Study guide: a minibinder against a bacterial SRPBCC domain

An acidic aspartate sits among threonines and leucines at the edge of this site, and a binder must find something to place beside it. The target is a ligand-binding SRPBCC domain-containing protein from Bacteria; the binder is a 73-residue minibinder. Structures and the direction of every binding change here come from computation, and no measurement has confirmed them.

Target sequence: MITLNLITIIKAPVQTVFDLSRNIDLHATTMQHTGEQAVAGTTTGLIGLNETVTWRARHFGLMLSLTTKITAMENPHQFTDEQVRGPFKRLHHVHRFEQTGGGGTRMIDEFQFESPCGWLGRLTDRLILKRYLTRLLQHRNEVIKNVAEQLVKLNALNPQT
Starting binder sequence: GLSKEDKAELITQAGIIKYLLNKGQFKEARKLYRKSRRHLLRKTSGEDREEVKKFFAKLRKQFVKIKKKFAAQ

Predicted complex (target, then binder):
């Protein structure tokens, strides 16, 4: 079992960051370089508790599918998604959102996975996969940060009721 | 190809547009789509401009799809 931990500081309200993190359309945008598409389940909008989504994307030259389910949700502070079907033996991702001073958010990702079935458990293969997934999550989080912070700026210039 | 900064801008604007669409704010989403497209086309040329055109054409299709699903709820 391999664990990835990321912390991202975002100058936006916790509710905004929470909703962006479960937005299926934004997730597809964050992973555009892989050609990722939501092909089944909740394919647009905000994914909720007990909902599933099937992603199809290219990784390492292969078209792979991953189905995850939201198994826990405490709006706006935490949600968990887990693999139901896909290339991992096990995948478990906890998203936490803590309010910071000044109206900001600390977004915390605890991503756990076990290597695909049939792998020898070679340390080099696990480290390569860990590094790849870390970069994907970092990119995802950077996009969420940029979108969230610009939304705050846009609302300040053009508030809506 | 497009610079790293221009790619990041495209992705961020697409994300904001989709967020606005999912909140039912279609007028603001359309306004941002037009503004962002005009800005990126103006500052690019040649192959980069064609890449921008293709990006916004794909985004327009997604715009219509998201709006249609929102209206069906």
């Amino acid at each position: 079992m391999i664990t990835l931990n990321l912390i991202t500081i975002i100058k936006a309200p916790v509710q905004t960051v929470f909703d962006l993190s479960r937005n299926i359309d934004l997730h597809a945008t964050t992973m555009q370089h892989t050609g990722e598409q939501a092909v089944a389940g909740t394919t647009t909008g905000l994914i909720g508790l007990n909902e599933t989504v099937t992603w199809r994307a290219r990784h390492f030259g292969l078209m792979l599918s991953l189905t995850t389910k939201i198994t826990a949700m405490e709006n706006p502070h935490q949600f968990t998604d887990e693999q139901v079907r896909g290339p991992f033996k096990r995948l478990h991702h906890v998203h936490r959102f803590e309010q910071t001073g000044g109206g900001g958010t600390r977004m915390i990702d605890e991503f756990q996975f076990e290597s695909p079935c049939g792998w020898l458990g070679r340390l080099t293969d696990r480290l390569i996969l860990k590094r790849y997934l870390t970069r994907l999550l970092q990119h995802r989080n950077e996009v969420i940060k940029n979108v969230a912070e610009q939304l705050v700026k846009l609302n300040a210039l053009n508030p809506q009721t | 190809g497009l610079s790293k900064e221009d790619k990041a801008e495209l992705i961020t604007q697409a994300g904001i547009i989709k967020y606005l669409l999912n909140k039912g704010q279609f007028k603001e989403a359309r306004k941002l789509y037009r503004k962002s497209r005009r800005h990126l086309l103006r500052k690019t040329s040649g192959e980069d401009r064609e890449e921008v055109k293709k990006f916004f054409a794909k985004l327009r299709k997604q715009f219509v799809k998201i709006k249609k699903k929102f209206a069906a709820q």

The aspartate is the target's D25. In the starting model, binder K18 lies against it and hydrogen-bonds to target T29, while binder I66 covers it from the third helix. Along the binder's first helix, I11, T12, I16 and Y19 meet the target's V143 to L154 helix, Y19 also reaches target L20, and K23 forms a salt bridge with target D19. This starting design is the first baseline.

What does G15Y do, on the first helix, where glycine makes only marginal contact with target L26, T29 and V147?

Prediction: with G15Y, predicted affinity is far lower, and the baseline stays. Y15 does gain contact with target L20, L26 and V147 and a hydrogen bond to N23. However, the pose shifts, K18 loses D25 and T29, and Y19 loses L20. A likely reason is size: a bulky ring where there was no side chain pushes neighbours away.

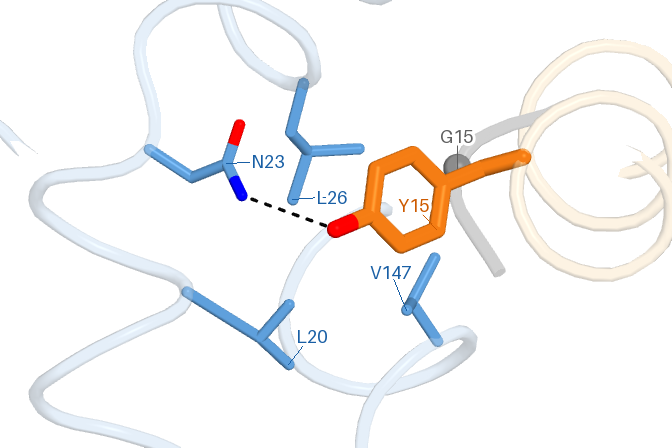
Close-up of G15Y, with the old side chain gray, the new one orange and target residues L20, N23, L26 and V147 blue. Throughout, dashed lines are the polar contacts of just the one model drawn; only those that persist from model to model count as bonds in the text.

What if Q13M, I16P and L32F are made together? In the baseline Q13 hydrogen-bonds to target Q150, I16 rests on V147, Q150, L151 and L154, and L32, on the second helix, has no steady contact.

Prediction: the Q13M, I16P, L32F design is far inferior by the score, so the baseline is kept. The model gives no reliable placement, so new contacts cannot be read. Proline generally disrupts a helix, which may contribute, but the three replacements are not separated.

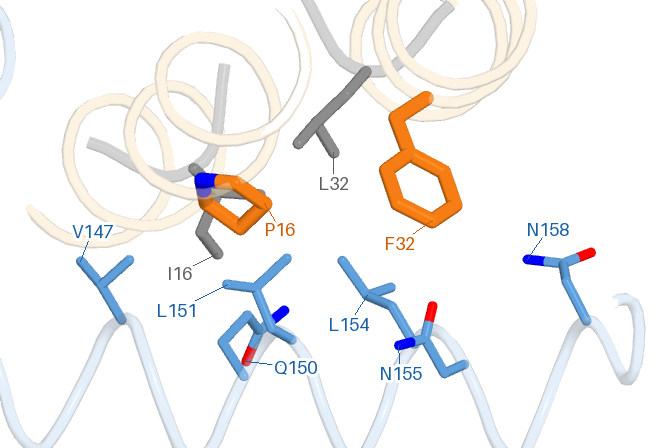
Close-up of I16P and L32F, with target residues V147, Q150, L151, L154, N155 and N158.

How does L32M alone fare at that second-helix position?

Prediction: L32M leaves predicted affinity about where it was, and the baseline is unchanged. M32 reaches target L154, but I16 loses L151. One nonpolar contact probably stands in for another.

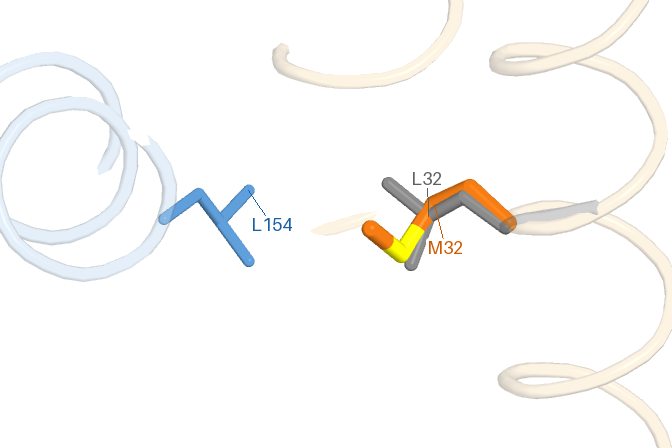
Close-up of L32M, with target residue L154.

What does T12S do, where T12 on the first helix touches target N146, V147 and Q150?

Prediction: T12S weakens the modelled interaction, and the baseline stands. The pose shifts, and S12 loses all three contacts for marginal ones with target D19, L20, N23 and L46. Serine lacks threonine's methyl group, so it probably has too little surface to hold this spot.

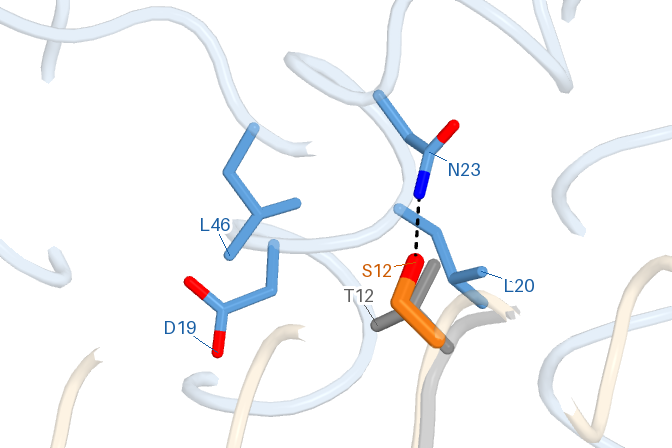
Close-up of T12S, the old binder laid onto the new pose, with target residues D19, L20, N23 and L46.

What happens with K18L, which puts a nonpolar side chain beside the acidic D25?

Prediction: K18L is superior by the score and becomes the new baseline. L18 still touches D25 but gives up the bond to T29. On the third helix, F55 now rests on T29, and Q62 hydrogen-bonds to T29 and to the backbone of D25. Lost are I16's contact with V147, N22's bond to N23 and K69's bond to T43. The rearranged third helix may help, though contacts alone do not settle why losing a positive charge beside an acid is favored.

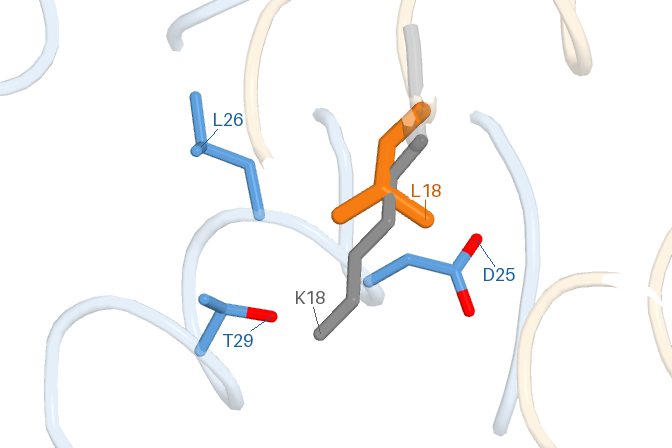
Close-up of K18L, with target residues D25, L26 and T29.

Now T12L, I16V and K69R are combined, with K69, on the third helix, touching T44 and bonding to its backbone. What changes?

Prediction: the T12L, I16V, K69R design scores much the same, so none of it is carried forward. L12 keeps N146, V147 and Q150. V16 holds Q150 but loses L151 and L154, and R69 keeps its contact with T44 without the bond. The nonpolar character retained at 12 and 16 may cushion the losses.

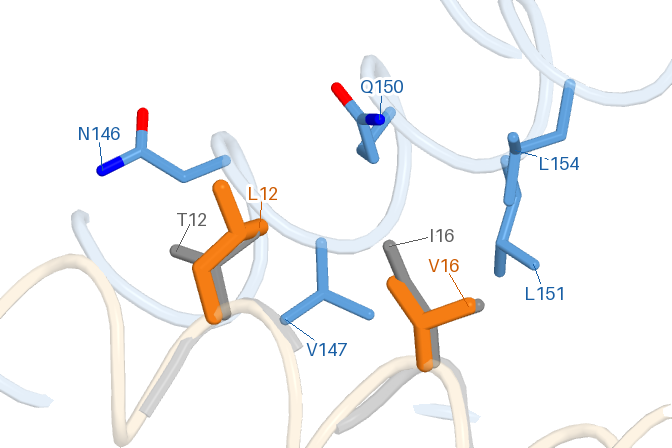
Close-up of T12L and I16V, with target residues N146, V147, Q150, L151 and L154.

Can I66, the third-helix residue against D25, be trimmed by I66T?

Prediction: I66T makes no clear difference to predicted affinity, and the baseline remains. T66 leaves D25 for marginal contact with T44. Q62 loses its bonds to D25 and T29, and K65 its bond to T43, while N22 gains L46. That single gain does not obviously repay the losses, so the contacts leave the even score unexplained.

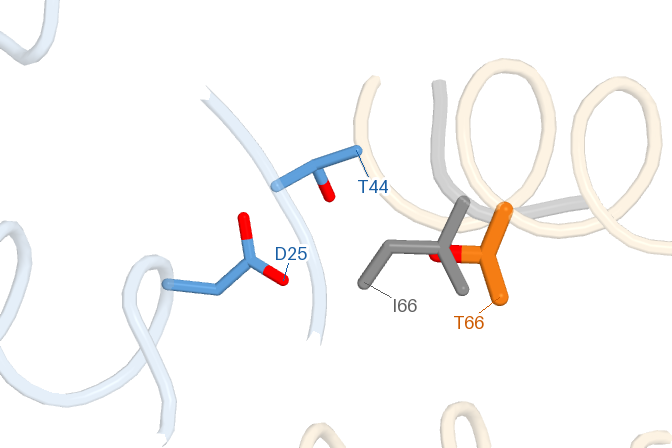
Close-up of I66T, with target residues D25 and T44.

What do I16V, I17V and L18Y do together, I17 having no steady target contact?

Prediction: with I16V, I17V and L18Y, predicted affinity rises, and all three are carried into the new baseline. V16 keeps Q150 and L151 but drops L154, V17 still touches nothing steadily, and Y18 stays on D25. I11 gains T29, and Q62 exchanges its bonds to T29 and the D25 backbone for one to the D25 side chain. Tyrosine can offer both a ring and a polar group near D25, a possible advantage, but the replacements are not isolated.

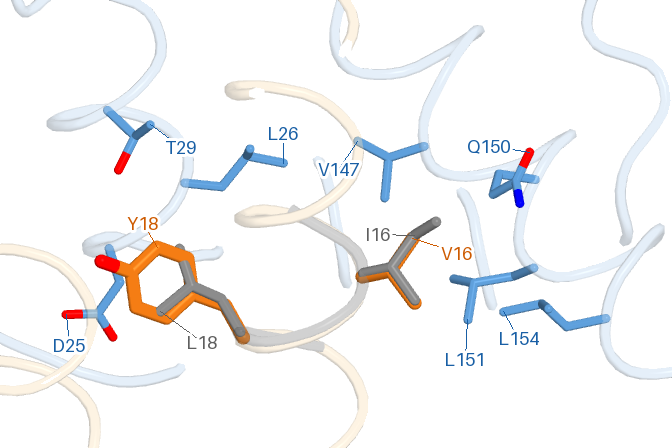
Close-up of I16V and L18Y, with target residues D25, L26, T29, V147, Q150, L151 and L154.

What about a positive charge at 18 again, with Q13N, Y18R and K69M?

Prediction: the Q13N, Y18R, K69M design is far inferior by the score; the baseline holds. R18 touches D25 and T29 and bonds to T29. Yet N13 loses a marginal contact with Q150, M69 loses its bond to the T44 backbone, and I11, Y19 and F55 lose T29, T16 and T29 respectively. V16 gains V147. The charge opposite D25 evidently does not make up for the whole set of changes, though no one replacement can be blamed.

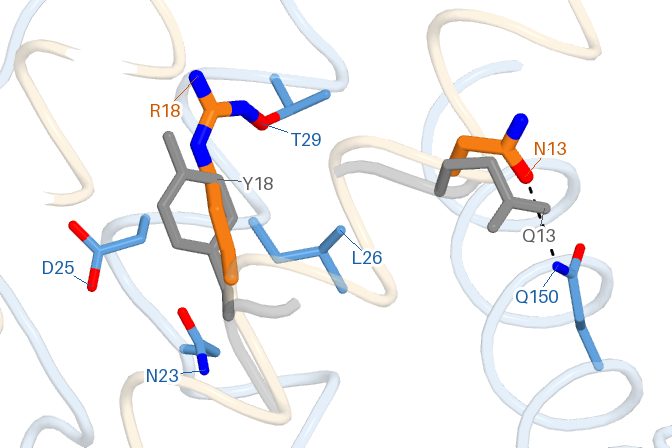
Close-up of Y18R and Q13N, with target residues N23, D25, L26, T29 and Q150.

How do T12A, F55Y and K58E behave together, the last two on the third helix near T29 and Q32?

Prediction: with T12A, F55Y and K58E, the modelled interaction gets far weaker, and the baseline is retained. A12 has only marginal contact with N146, V147 and Q150, Y55 keeps T29 but loses Q32, E58 loses a marginal contact with Q32, and Q62 loses D25. Alanine's small size may matter, as serine's might, but the effects are mixed.

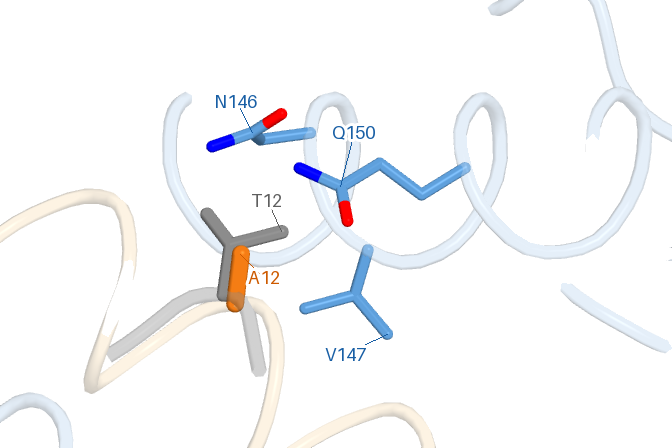
Close-up of T12A, with target residues N146, V147 and Q150.

What do Y18H, N22S and K65E do, with N22 on L46 and K65 on T44?

Prediction: the Y18H, N22S, K65E design is level with the baseline, which does not change. H18 stays on D25 and S22 on L46, while E65 loses T44. F55 loses T29, Q62 loses D25, V16 gains V147, and K69 moves its bond from the T44 backbone to T43. Histidine keeps a ring beside D25, which may help preserve the balance.

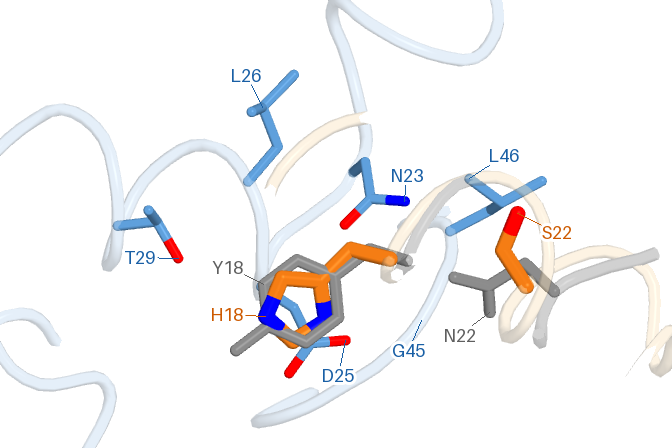
Close-up of Y18H and N22S, with target residues N23, D25, L26, T29, G45 and L46.

What if G15M, Q62S and I66R are made together?

Prediction: for G15M, Q62S and I66R, predicted affinity falls a long way, and the baseline is kept. There is no trustworthy model of the new contacts. The larger side chain at 15 may crowd the helix against the target, but Q62's bond to D25 and I66's contact with it are disturbed too.

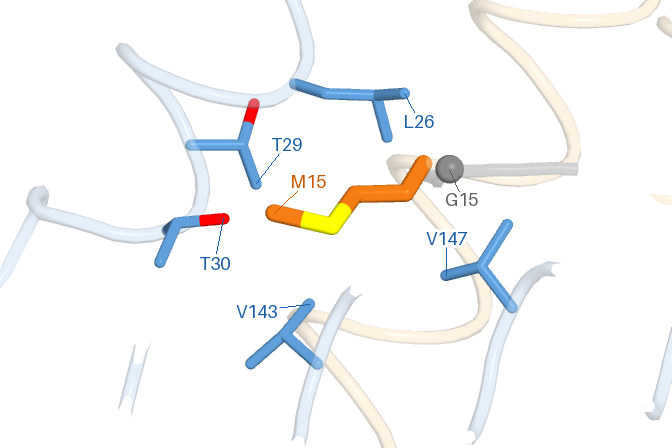
Close-up of G15M, with target residues L26, T29, T30, V143 and V147.

Does T12Q, longer and polar, suit the spot facing N146, V147 and Q150?

Prediction: T12Q brings no appreciable change in predicted affinity, so T12 stays in the baseline. Q12 keeps all three contacts and adds a hydrogen bond to Q150. The extra bond may be offset by the cost of burying a more polar group.

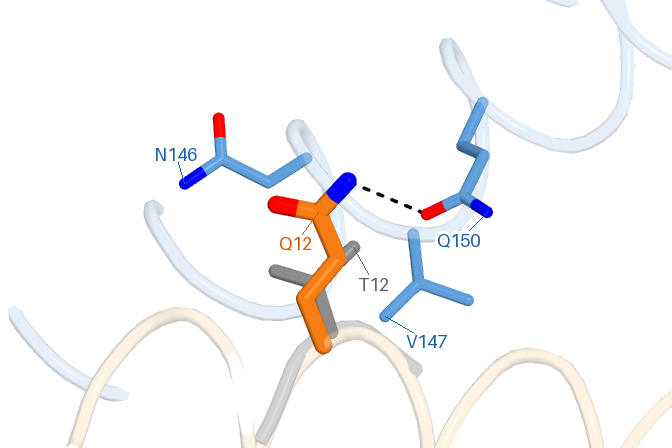
Close-up of T12Q, with target residues N146, V147 and Q150.

What does I11K do, where I11 rests on T29 and V143?

Prediction: I11K matches the baseline by the score and is not adopted. K11 keeps V143, loses T29, and gains contacts with T30 and H139, plus bonds to H139 and the T30 backbone. V16 gains V147, but K65 loses T44, I66 loses D25 and K69 its bond to the T44 backbone. New polar contacts probably offset the losses on the third helix.

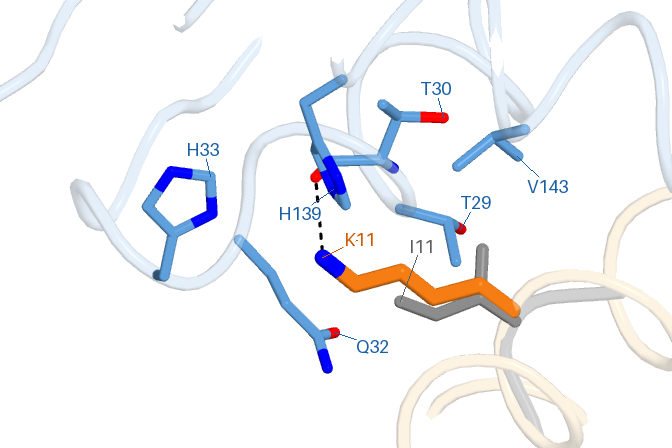
Close-up of I11K, with target residues T29, T30, Q32, H33, H139 and V143.

How do Y19L, F55H and K58Q fare together, Y19 touching T16, L20 and L151?

Prediction: the Y19L, F55H, K58Q design is much inferior by the score, and the baseline stands. The pose shifts: L19 moves to T29 and V147, H55 and Q58 have no steady contact, V16 loses L151, and the K23 salt bridge with D19 disappears. Losing the aromatic ring at 19 may loosen the fit, but F55H is also a candidate.

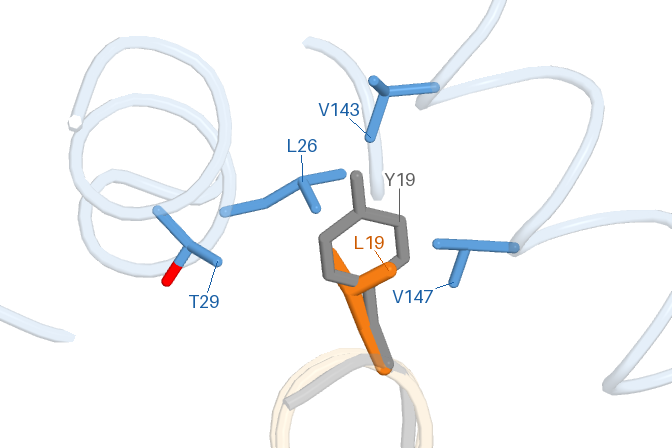
Close-up of Y19L, the old binder laid onto the new pose, with target residues L26, T29, V143 and V147.

What if Y19L comes instead with T12V and Q62M?

Prediction: with T12V, Y19L and Q62M, predicted affinity is again far lower, and the baseline is unchanged. The binder adopts a different pose: V12 meets N23 and L46, L19 meets L26, T29, T30 and V143, and M62 meets L154. Leucine cannot replace tyrosine's ring and polar group, a plausible factor among three.

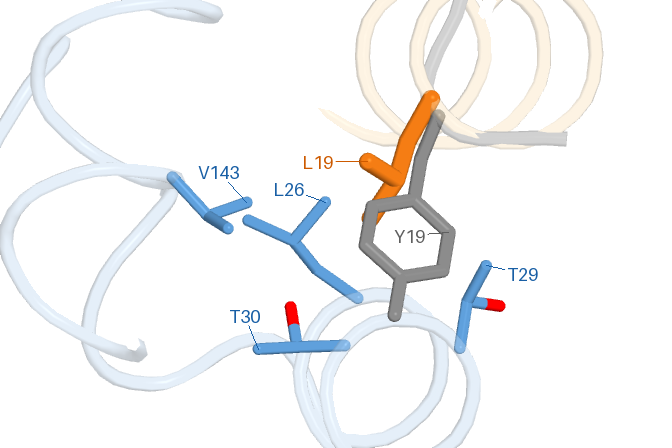
Close-up of Y19L, the old binder laid onto the new pose, with target residues L26, T29, T30 and V143.

What does I11T do at the position facing T29 and V143?

Prediction: I11T is on a par with the baseline, which keeps I11. T11 touches the same two residues, so the smaller side chain seems sufficient.

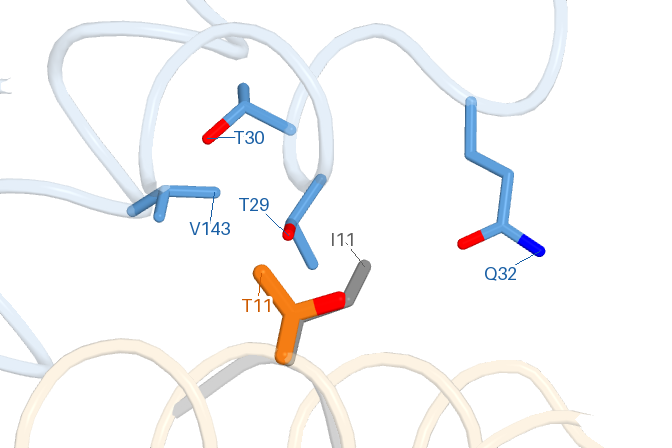
Close-up of I11T, with target residues T29, T30, Q32 and V143.

And I66Y, a larger, aromatic side chain against D25?

Prediction: I66Y leaves the modelled interaction about as strong as before, and the baseline keeps I66. Y66 touches D25 and G45 and bonds to D25 and the G45 backbone, but Q62 loses D25 and K69 its bond to the T44 backbone. The polar gains and losses probably balance.

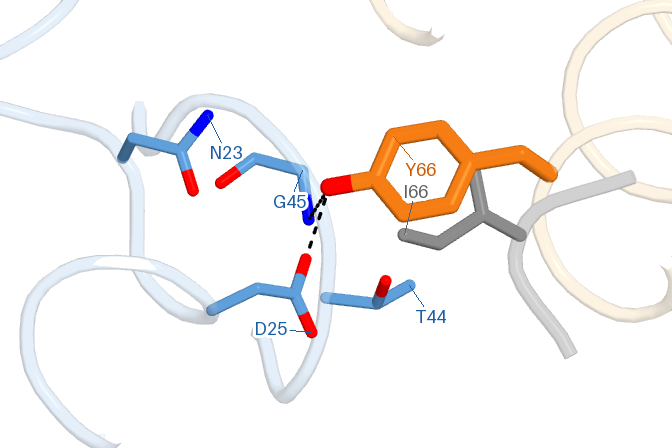
Close-up of I66Y, with target residues N23, D25, T44 and G45.

The overall best is therefore the design carrying I16V, I17V and K18Y relative to the start, the last reached through K18L. Its predicted affinity is far higher than the starting design's.

Final binder sequence: GLSKEDKAELITQAGVVYYLLNKGQFKEARKLYRKSRRHLLRKTSGEDREEVKKFFAKLRKQFVKIKKKFAAQ

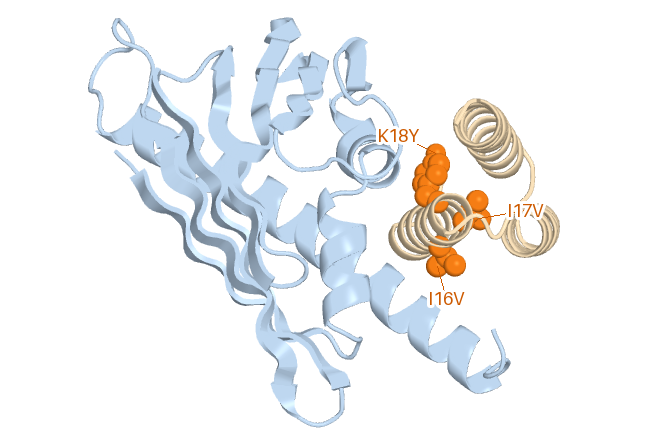
The whole final complex, target pale blue and binder pale orange, with side chains that differ from the start as orange spheres.

What does this target want from a binder? The predictions favor a first helix that carries most of the interface. Position 12 needs enough side chain to cover N146, V147 and Q150: threonine and glutamine serve, leucine does in company, and serine is too small. Position 16 suits a compact nonpolar residue such as valine. At 18, leucine beats lysine beside D25, and tyrosine belongs to the best design; arginine appears only in a poor combination. Keep tyrosine at 19, since both combinations with leucine fare far worse, though neither isolates it. Leave 15 as glycine, because tyrosine there is costly by itself. Position 11 is tolerant, accepting isoleucine, threonine or lysine. On the third helix, F55, Q62 and K69 support T29, D25 and T44, while 66 accepts isoleucine, threonine or tyrosine. Above all, avoid bulk at 15 and undersized side chains at 12, and be wary of proline within the first helix.